# A Nanobody on a Cupin Domain: Reading an Interface Residue by Residue

Target, a cupin domain-containing protein from Aneurinibacillus (possibly one domain of it): MQVVKLKNLIEEKQIARAKVLSFDKGDIVNLQVKTGEKIARHQTPCDAVVTVVSGEVLFSAGEEAVRLTPGMLIHLKPHEDHELLAIEDASLLVMKIGENRNCGHHG

Starting binder, a nanobody: DVQLQASGGGSVQAGGSLRLSCVASQNNIFALAAGWYRQVPGSQRERVALIVLEVIRYAGSVEGRFTISRDNAKNSIYLQMNNLKPEDSAVYYCRAYYRDDYWGQGTQVTVSS

This is the structural model for those sequences.
Amino acid sequence: MQVVKLKNLIEEKQIARAKVLSFDKGDIVNLQVKTGEKIARHQTPCDAVVTVVSGEVLFSAGEEAVRLTPGMLIHLKPHEDHELLAIEDASLLVMKIGENRNCGHHG
Amino acid sequence: DVQLQASGGGSVQAGGSLRLSCVASQNNIFALAAGWYRQVPGSQRERVALIVLEVIRYAGSVEGRFTISRDNAKNSIYLQMNNLKPEDSAVYYCRAYYRDDYWGQGTQVTVSS
Repeated sequence: MQVVKLKNLIEEKQIARAKVLSFDKGDIVNLQVKTGEKIARHQTPCDAVVTVVSGEVLFSAGEEAVRLTPGMLIHLKPHEDHELLAIEDASLLVMKIGENRNCGHHG
Repeated sequence: DVQLQASGGGSVQAGGSLRLSCVASQNNIFALAAGWYRQVPGSQRERVALIVLEVIRYAGSVEGRFTISRDNAKNSIYLQMNNLKPEDSAVYYCRAYYRDDYWGQGTQVTVSS
């Protein structure tokens, strides 16, 4: 059993990312973004689920845009372009789901 | 290709009012997200007001004094600034976020005591 308590990472940064859980079939990243800051258009090679822990973002994929608030989830297919803009200082969980860490990112 | 033209700045006494305007050169540029930011020399550009879809957010220092609005028919956004203070003096920049970021050239606001 792995237990993680999320921390505020944006007191000194506008945008922060931390991998908070890692296991054979997935990674979970805590993404934190100050109001008005953006995460530029990108894609991931795996299925991903994004949920908002606190705050609010405009989440865009393709030609669609939606407000994400706590209690909402969004699923992204592999290679689906997406981006976000923080409406309010936001903390999100990005749950990357795949057969292990070989979701196409090599670095 | 996309240009944002900011205007309406000037000099005003403390307690006065100004209305800033920003016009986009193409349709729909303000439809998704738009905002006003300001910068004093030597400091980072700071958010003043943001409209995203129908949601409006203000910096705490201007809430209750400033009002952002959007007129999609005129491809414009506005910032009504009331009860101006010397600390509001800055260059004000309009922003549009529509797949990319677009920024205006800035308009100077100077508030004298």

## The site and the starting contacts

Cupin domains are small barrels built from beta strands. The site on this one combined a nonpolar patch (Leu58, Ala65, Leu85 and Ile87 of the target) with charged residues: Lys38, Arg41 and Arg67 were basic, while Glu56, Glu63, Glu83 and Glu88 were acidic. Every structure and every outcome below is a computer prediction, taken from a model's own scoring of the interface, and nothing was measured. Binder residues are numbered sequentially along the chain shown, not by an antibody scheme.

In the starting design, the binder's second loop supplied Val52, Leu53 and Val55, which lay against target residues Leu58, Arg67 and Ile87. Binder Glu54 formed a salt bridge with target Arg67, and binder Arg57 formed salt bridges with target Glu56 and Glu88. In the third loop, the side chain of Arg95 hydrogen-bonded to the backbone of target Gly36, Tyr97 rested on Lys38 and Leu85, Arg99 paired with Glu63, and Asp101 paired with Lys38. Framework residue Arg47 sat against target Thr35.

## The first and second loops: residues 32 and 55

The first variant carried the mutation leucine 32 to tryptophan, in the binder's first loop; it was predicted to bind the target more readily than the starting design, by a plain margin, and became the best design so far. Leu32 had only grazed target Leu58 and Ala65, whereas Trp32 lay firmly against both and against Ser60. The larger aromatic surface probably covered this patch better. Binder Arg99 also came close to target Arg41, a like charge that would not be expected to help.

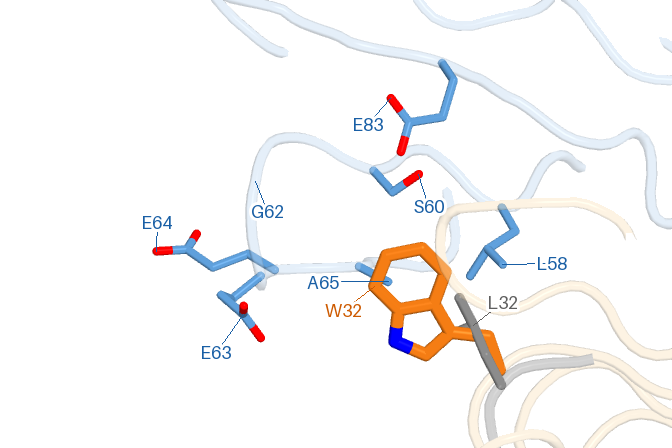
Leucine 32 to tryptophan, with the old side chain in gray, the new one in orange and target residues, including Leu58, Ser60 and Ala65, in blue. The close-ups each come from a single predicted structure, whose polar contacts are dashed; only those that persist from model to model count as bonds in the text.

The next mutation, valine 55 to isoleucine in the second loop, was predicted to be neutral with respect to affinity for the target. The best design so far therefore kept Val55. Both side chains rested on target Arg67 and Ile87. Isoleucine is only slightly larger and equally nonpolar, which probably explains why so little changed.

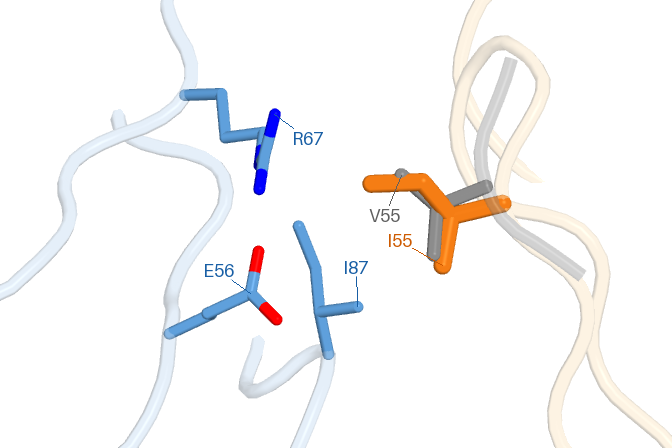
Valine 55 to isoleucine, beside target residues Glu56, Arg67 and Ile87.

## The third loop beside Lys38, and its neighbors

With leucine 50 to alanine, tyrosine 97 to asparagine and aspartate 101 to asparagine together, the predicted hold of the binder on the target loosened greatly, and none of the three was kept. In the best design so far, Leu50 brushed target Thr35 and Gly36, Tyr97 covered Lys38, Leu58 and Leu85, and Asp101 formed a salt bridge with Lys38. The model found no dependable placement for the variant, so its new contacts could not be read. Losing the aromatic ring and the negative charge may both have contributed, but the mutations were not separated.

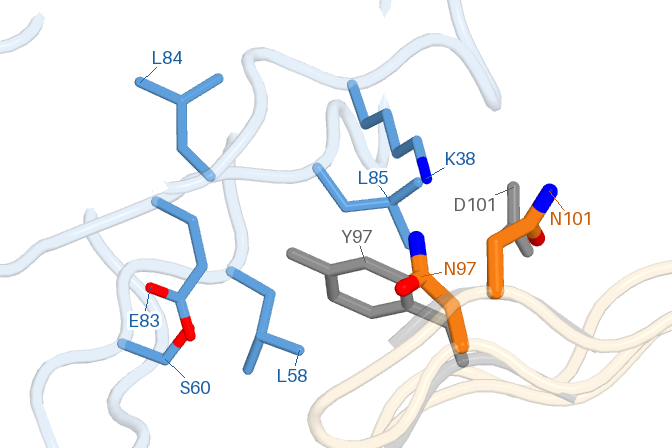
Tyrosine 97 to asparagine and aspartate 101 to asparagine, laid onto the earlier design's pose near target residues Lys38, Leu58 and Leu85.

With tryptophan 32 to arginine, arginine 99 to lysine and aspartate 101 to threonine introduced, the predicted affinity of the binder for the target fell far below that of the best design so far, which stayed as it was. Trp32 had covered target Leu58, Ser60 and Ala65; Arg99 had stood near the like-charged Arg41; Asp101 had paired with Lys38. Again no trustworthy pose emerged. Arginine is a poor match for a nonpolar patch and threonine cannot form a salt bridge, but the share of each mutation is unknown.

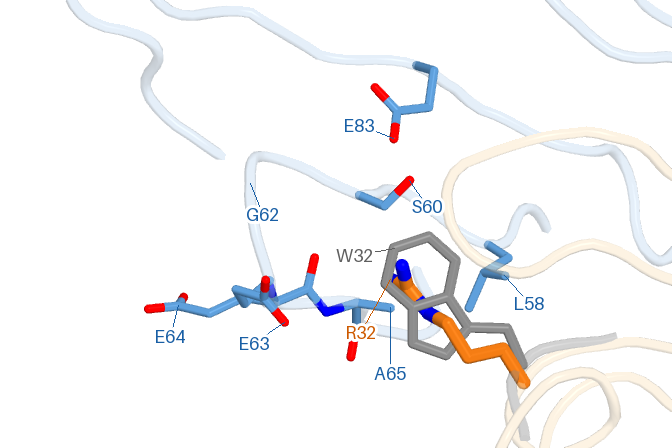
Tryptophan 32 to arginine, laid onto the earlier design's pose near target residues Leu58, Ser60 and Ala65.

Another variant combined valine 52 to arginine, leucine 53 to valine and tyrosine 97 to phenylalanine; it was predicted to bind the target far less readily, and the best design so far was unchanged. Val52 had rested on target Leu58 and Ile87, Leu53 on Leu58, and Tyr97 on Lys38, Leu58 and Leu85. The model gave no reliable arrangement to replace these. A charged arginine among nonpolar residues is one plausible cause, though the test could not single it out.

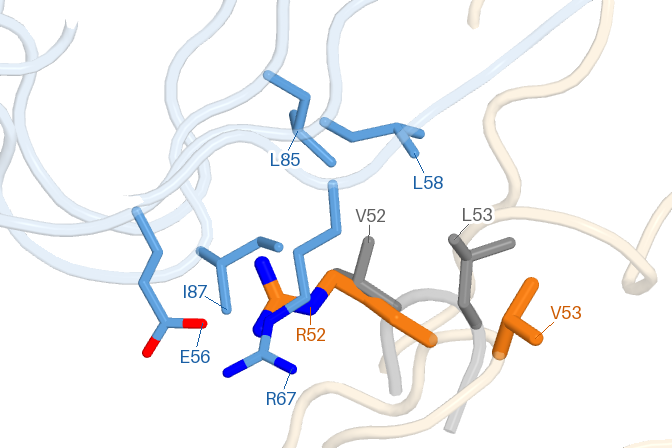
Valine 52 to arginine and leucine 53 to valine, laid onto the earlier design's pose near target residues Leu58, Arg67 and Ile87.

## The second loop across Arg67 and Ile87

The glutamate 54 to leucine substitution was predicted to reduce affinity for the target severely, so Glu54 stayed in the best design so far. Glu54 had formed a salt bridge with target Arg67. Leucine carries no charge and could not have kept that pairing, which probably mattered here. The variant had no pose secure enough to show what leucine did instead.

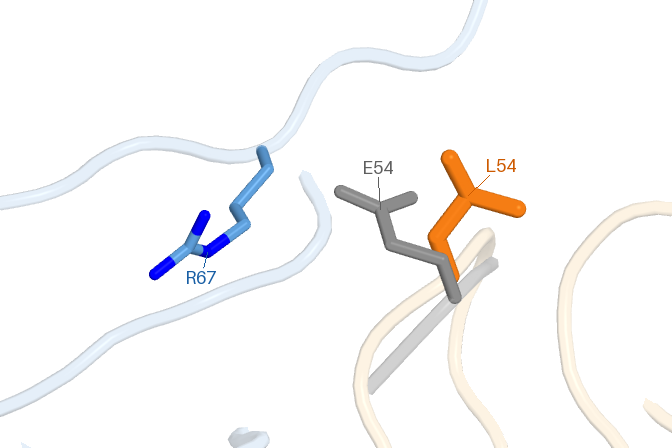
Glutamate 54 to leucine, beside target residue Arg67.

With valine 52 to leucine, the predicted hold of the binder on the target was essentially unchanged, and the best design so far kept valine. Leu52 stayed against target Leu58 and Ile87 and also reached Arg67. Elsewhere, binder Arg57 lost its salt bridge with target Glu88. The added nonpolar contact and the lost charge pair may have offset each other.

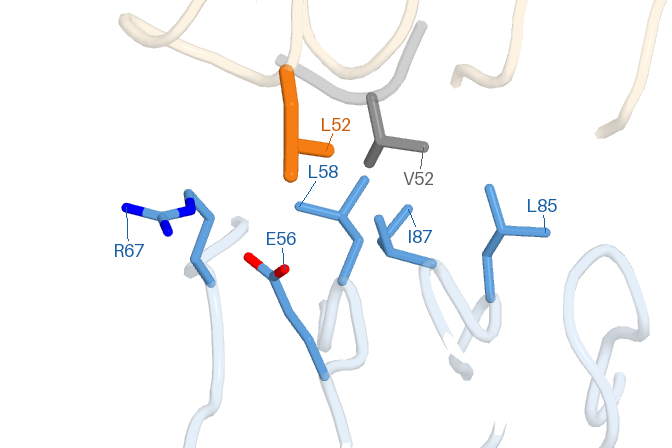
Valine 52 to leucine, beside target residues Leu58, Arg67 and Ile87.

With valine 52 to glycine introduced, the predicted affinity of the binder for the target fell sharply, and the mutation was not carried forward. Valine had filled the space over target Leu58 and Ile87. Glycine has no side chain with which to do so, the likeliest reason for the loss. The model could not place this variant with any assurance.

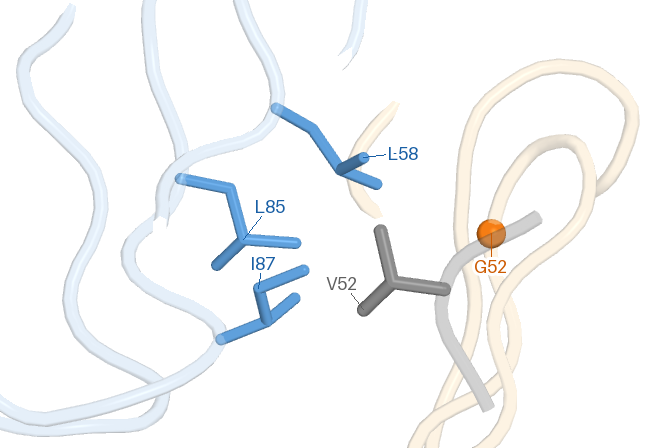
Valine 52 to glycine, beside target residues Leu58, Leu85 and Ile87.

The variant with leucine 50 to glutamate was predicted to bind the target less readily, a plain loss rather than a large one, and the best design so far kept Leu50. Leu50 had made only slight contact with target Thr35 and Gly36, and Glu50 made only slight contact with Ile87. Contacts this light do not explain the result, although a charge beside a nonpolar isoleucine would not be expected to help.

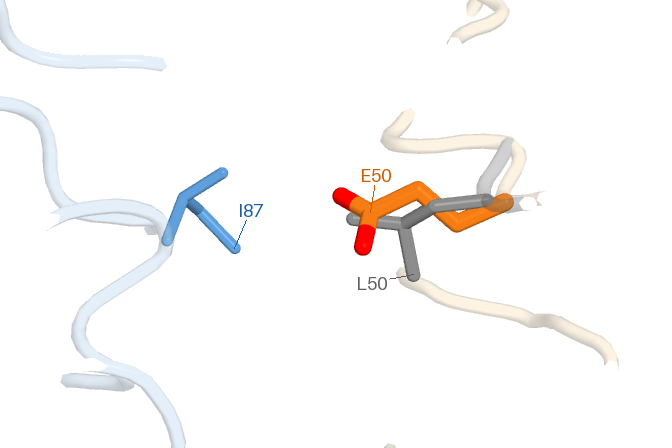
Leucine 50 to glutamate, with the old binder laid onto the new pose, near target residue Ile87.

## From the first loop to the charged edge

The tryptophan 32 to glutamate substitution was predicted to reduce affinity for the target drastically, and Trp32 remained in the best design so far. The tryptophan had covered target Leu58, Ser60 and Ala65. Glutamate is smaller, charged and not aromatic, so it was probably a poor substitute on this patch. No dependable pose was available to show its contacts.

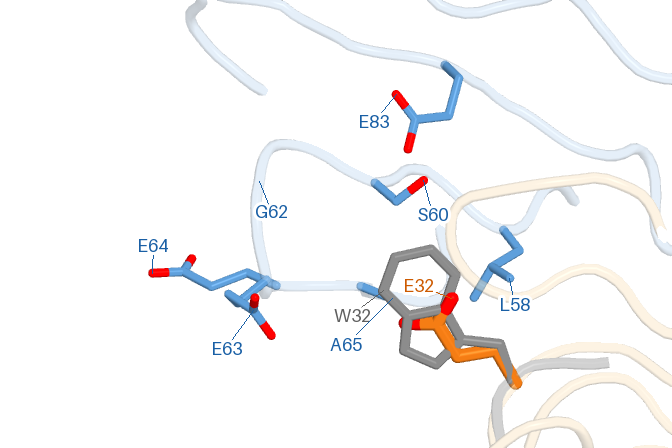
Tryptophan 32 to glutamate, laid onto the earlier design's pose near target residues Leu58, Ser60 and Ala65.

With tyrosine 98 to arginine, in the third loop, the predicted hold of the binder on the target tightened greatly, and the variant became the best design so far. Tyr98 had merely skimmed target Glu63. Arg98 formed a salt bridge with it, an opposite-charge pairing that probably accounts for much of the gain. The neighboring binder residue Arg99 also came to rest on target Glu83.

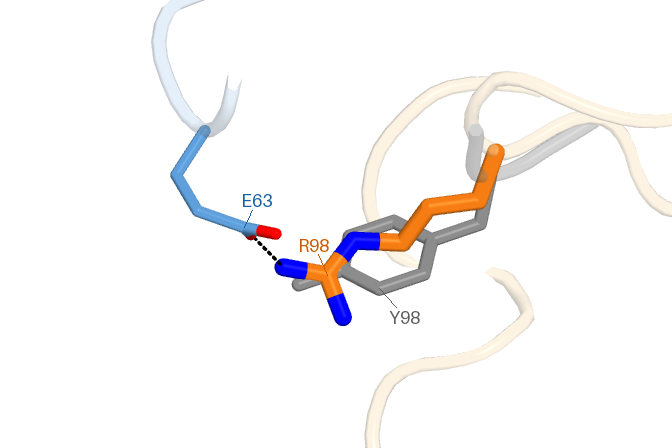
Tyrosine 98 to arginine, beside target residue Glu63.

With aspartate 101 to lysine introduced on that design, the predicted affinity of the binder for the target fell steeply, and Asp101 was retained. Asp101 had formed a salt bridge with target Lys38. A lysine in its place would have exchanged attraction for likely repulsion between two positive charges. The variant's own contacts could not be read, because its pose was not reliable.

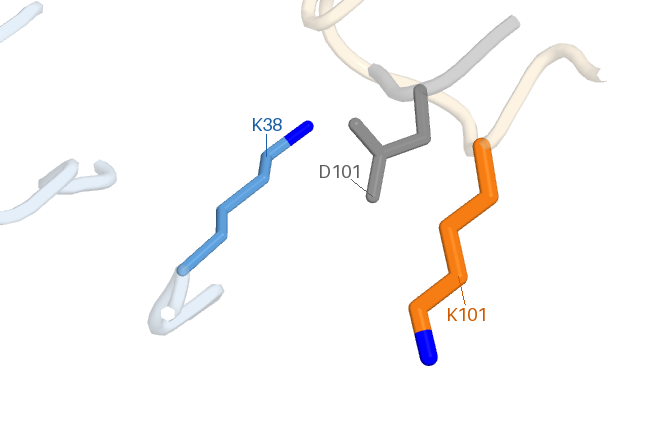
Aspartate 101 to lysine, beside target residue Lys38.

A further variant carried arginine 99 to tyrosine; it was predicted to bind the target far less readily, and the best design so far kept Arg99. Arg99 had formed a salt bridge with target Glu83. Tyr99 still lay on Arg41 and Gly62 and still hydrogen-bonded to the backbone of Gly62, but the contact with Glu83 was gone. Tyrosine lacks the positive charge needed for that pairing, a likely part of the loss. Several second-loop contacts shifted as well.

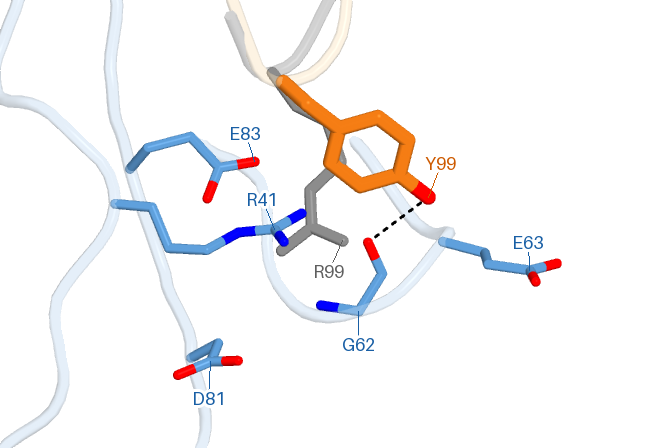
Arginine 99 to tyrosine, beside target residues Arg41, Gly62, Glu63 and Glu83.

The combined substitution of arginine 95 to phenylalanine, arginine 99 to histidine and aspartate 101 to lysine was predicted to enhance affinity for the target, by a plain margin, and all three mutations entered the best design so far. Phe95 gave up arginine's hydrogen bond to the backbone of target Gly36 and only skimmed Leu85, while the side chain of Lys101 now bonded to that Gly36 backbone. His99 hydrogen-bonded to Glu63 and Glu83, and its own backbone bonded to Lys38. Binder Arg47 also gained a salt bridge with Glu88. Lysine 101 had done badly alone, so its new partners probably changed its setting, but the gain belongs to the set.

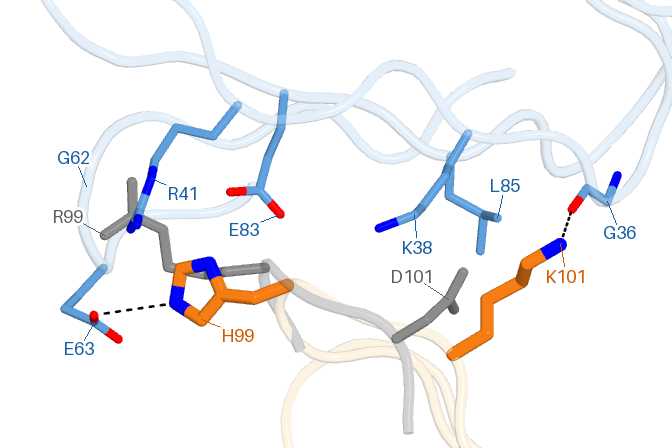
Arginine 99 to histidine and aspartate 101 to lysine, beside target residues Gly36, Lys38, Glu63 and Glu83.

## The third loop and the nonpolar patch

With phenylalanine 95 to leucine, tyrosine 97 to threonine and lysine 101 to glutamate, the predicted hold of the binder on the target loosened greatly, and none was kept. Tyr97 had covered target Lys38, Leu58 and Leu85 and hydrogen-bonded to Glu83, and Lys101 had bonded to the Gly36 backbone. Threonine is too small to cover what tyrosine did, one possible cause among three. The pose was too uncertain to say more.

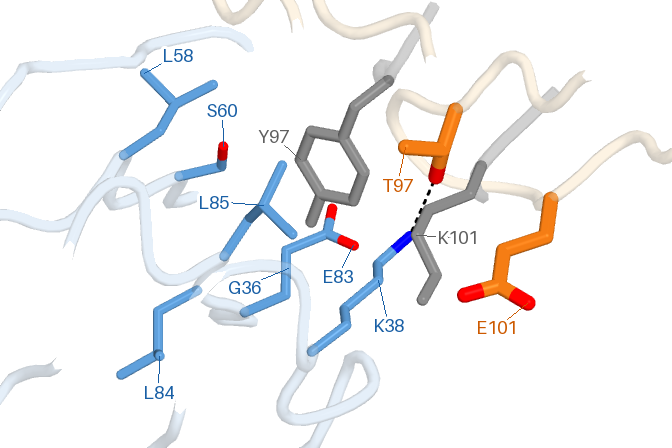
Tyrosine 97 to threonine and lysine 101 to glutamate, near target residues Gly36, Lys38, Leu58 and Leu85.

With valine 52 to alanine, arginine 57 to glycine and histidine 99 to leucine introduced, the predicted affinity of the binder for the target fell a long way, and the best design so far stood. Ala52 lost contact with target Leu58, Gly57 lost arginine's salt bridges with Glu56 and Glu88, and Leu99 lost histidine's hydrogen bonds. The missing polar and charged pairings probably weighed heavily, but the three changes cannot be ranked.

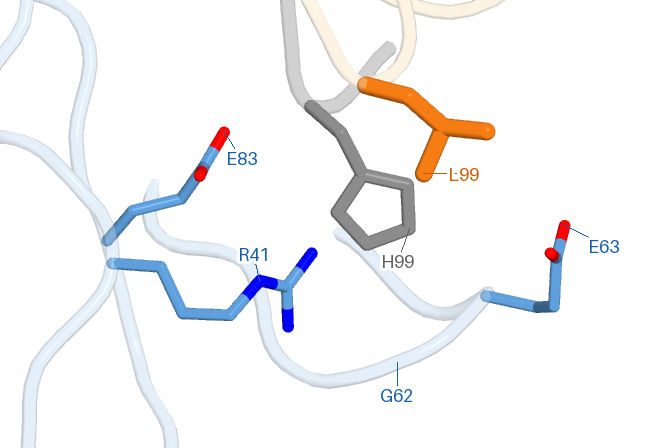
Histidine 99 to leucine, beside target residues Arg41, Gly62, Glu63 and Glu83.

The variant with phenylalanine 95 to valine was predicted to bind the target far less readily, and Phe95 was kept. Phe95 had only skimmed target Leu85, and Val95 held no lasting contact at all. The backbone hydrogen bond from binder His99 to target Lys38 also disappeared. These changes look small beside so large a predicted loss, and the contacts do not fully explain it.

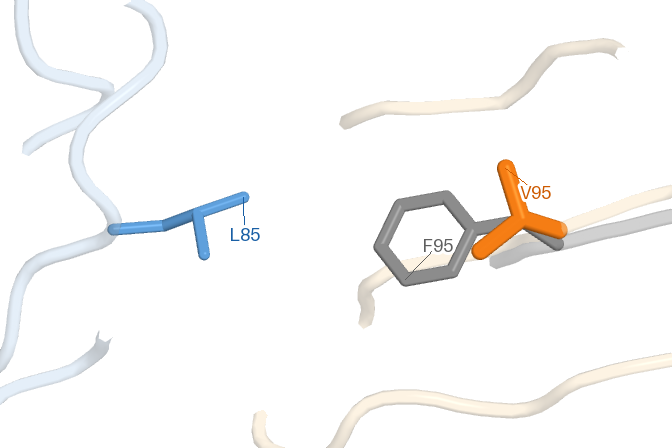
Phenylalanine 95 to valine, beside target residue Leu85.

The tyrosine 97 to aspartate substitution was predicted to reduce affinity for the target severely, and the best design so far kept Tyr97. The tyrosine had spanned target Lys38, Leu58 and Leu85 and hydrogen-bonded to Glu83. Aspartate has no ring to cover the two leucines, a probable reason for the loss. No reliable pose showed where it settled.

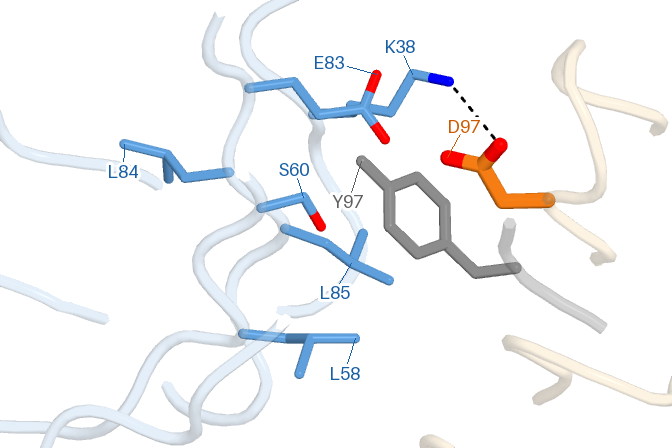
Tyrosine 97 to aspartate, beside target residues Lys38, Leu58, Glu83 and Leu85.

With valine 52 to glutamate, the predicted hold of the binder on the target loosened, plainly but not drastically, and the mutation was not adopted. Glu52 gained a salt bridge with target Arg67, yet it lost valine's contact with Leu58 and stood close to the like-charged Glu56. The new attraction probably did not repay those costs.

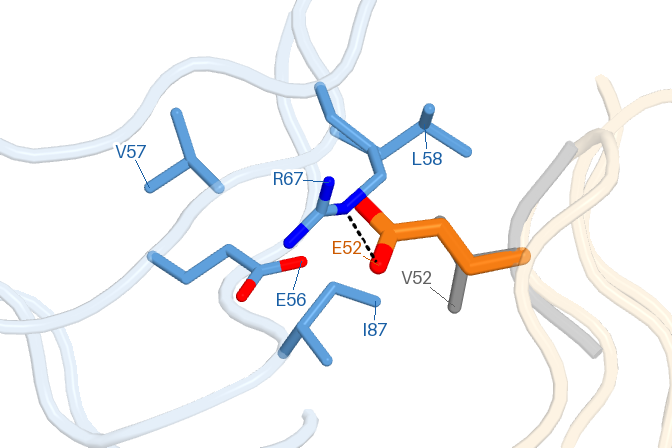
Valine 52 to glutamate, beside target residues Glu56, Leu58, Arg67 and Ile87.

## The final design and what this target wants

The best design overall was the one carrying Trp32, Phe95, Arg98, His99 and Lys101, predicted to bind far better than the starting design.

Final binder: DVQLQASGGGSVQAGGSLRLSCVASQNNIFAWAAGWYRQVPGSQRERVALIVLEVIRYAGSVEGRFTISRDNAKNSIYLQMNNLKPEDSAVYYCFAYRHDKYWGQGTQVTVSS

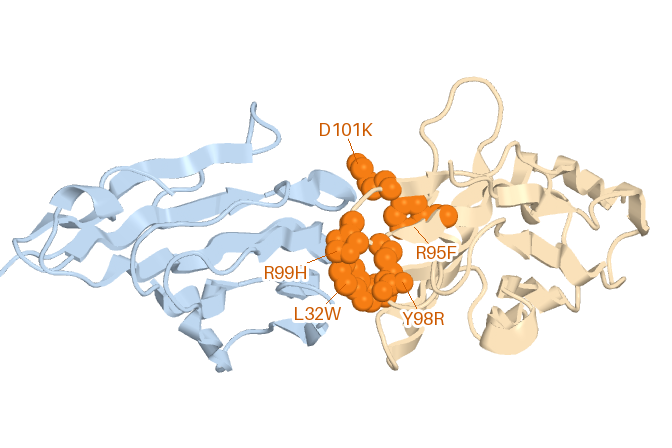
The whole final complex, with the target in pale blue, the binder in pale orange and the side chains that differ from the start as orange spheres.

The predictions favored a binder that covered the nonpolar patch and matched the charges around it. At position 32 they favored a broad aromatic side chain, tryptophan, over leucine or glutamate. Position 52 called for a medium-sized nonpolar residue: valine and leucine were equivalent, glycine was far worse, and glutamate was worse despite its new salt bridge. Valine and isoleucine served equally at position 55. Leucine was preferred to glutamate at position 50.

Among the charged positions, arginine 98 opposite target Glu63 gave the clearest single gain. Glutamate 54 was strongly preferred to leucine when tested, although its salt bridge with Arg67 was not among the final contacts. Arginine 57 faced Glu56 and Glu88, and its removal was tested only alongside other changes.

In the third loop, tyrosine 97 both covered the leucines and bonded to Glu83, and aspartate there was strongly disfavored. Phenylalanine 95 was much preferred to valine, for reasons the contacts leave open. Positions 99 and 101 depended on their surroundings: tyrosine 99 and lysine 101 each did badly alone in the earlier design, whereas histidine 99 and lysine 101 did well together with phenylalanine 95.

The predictions therefore advise against placing charge on the nonpolar patch, shrinking the side chains that fill it, or breaking a charge pair without supplying another contact. They also advise testing neighboring third-loop residues together, since a mutation that fails alone may suit a changed setting.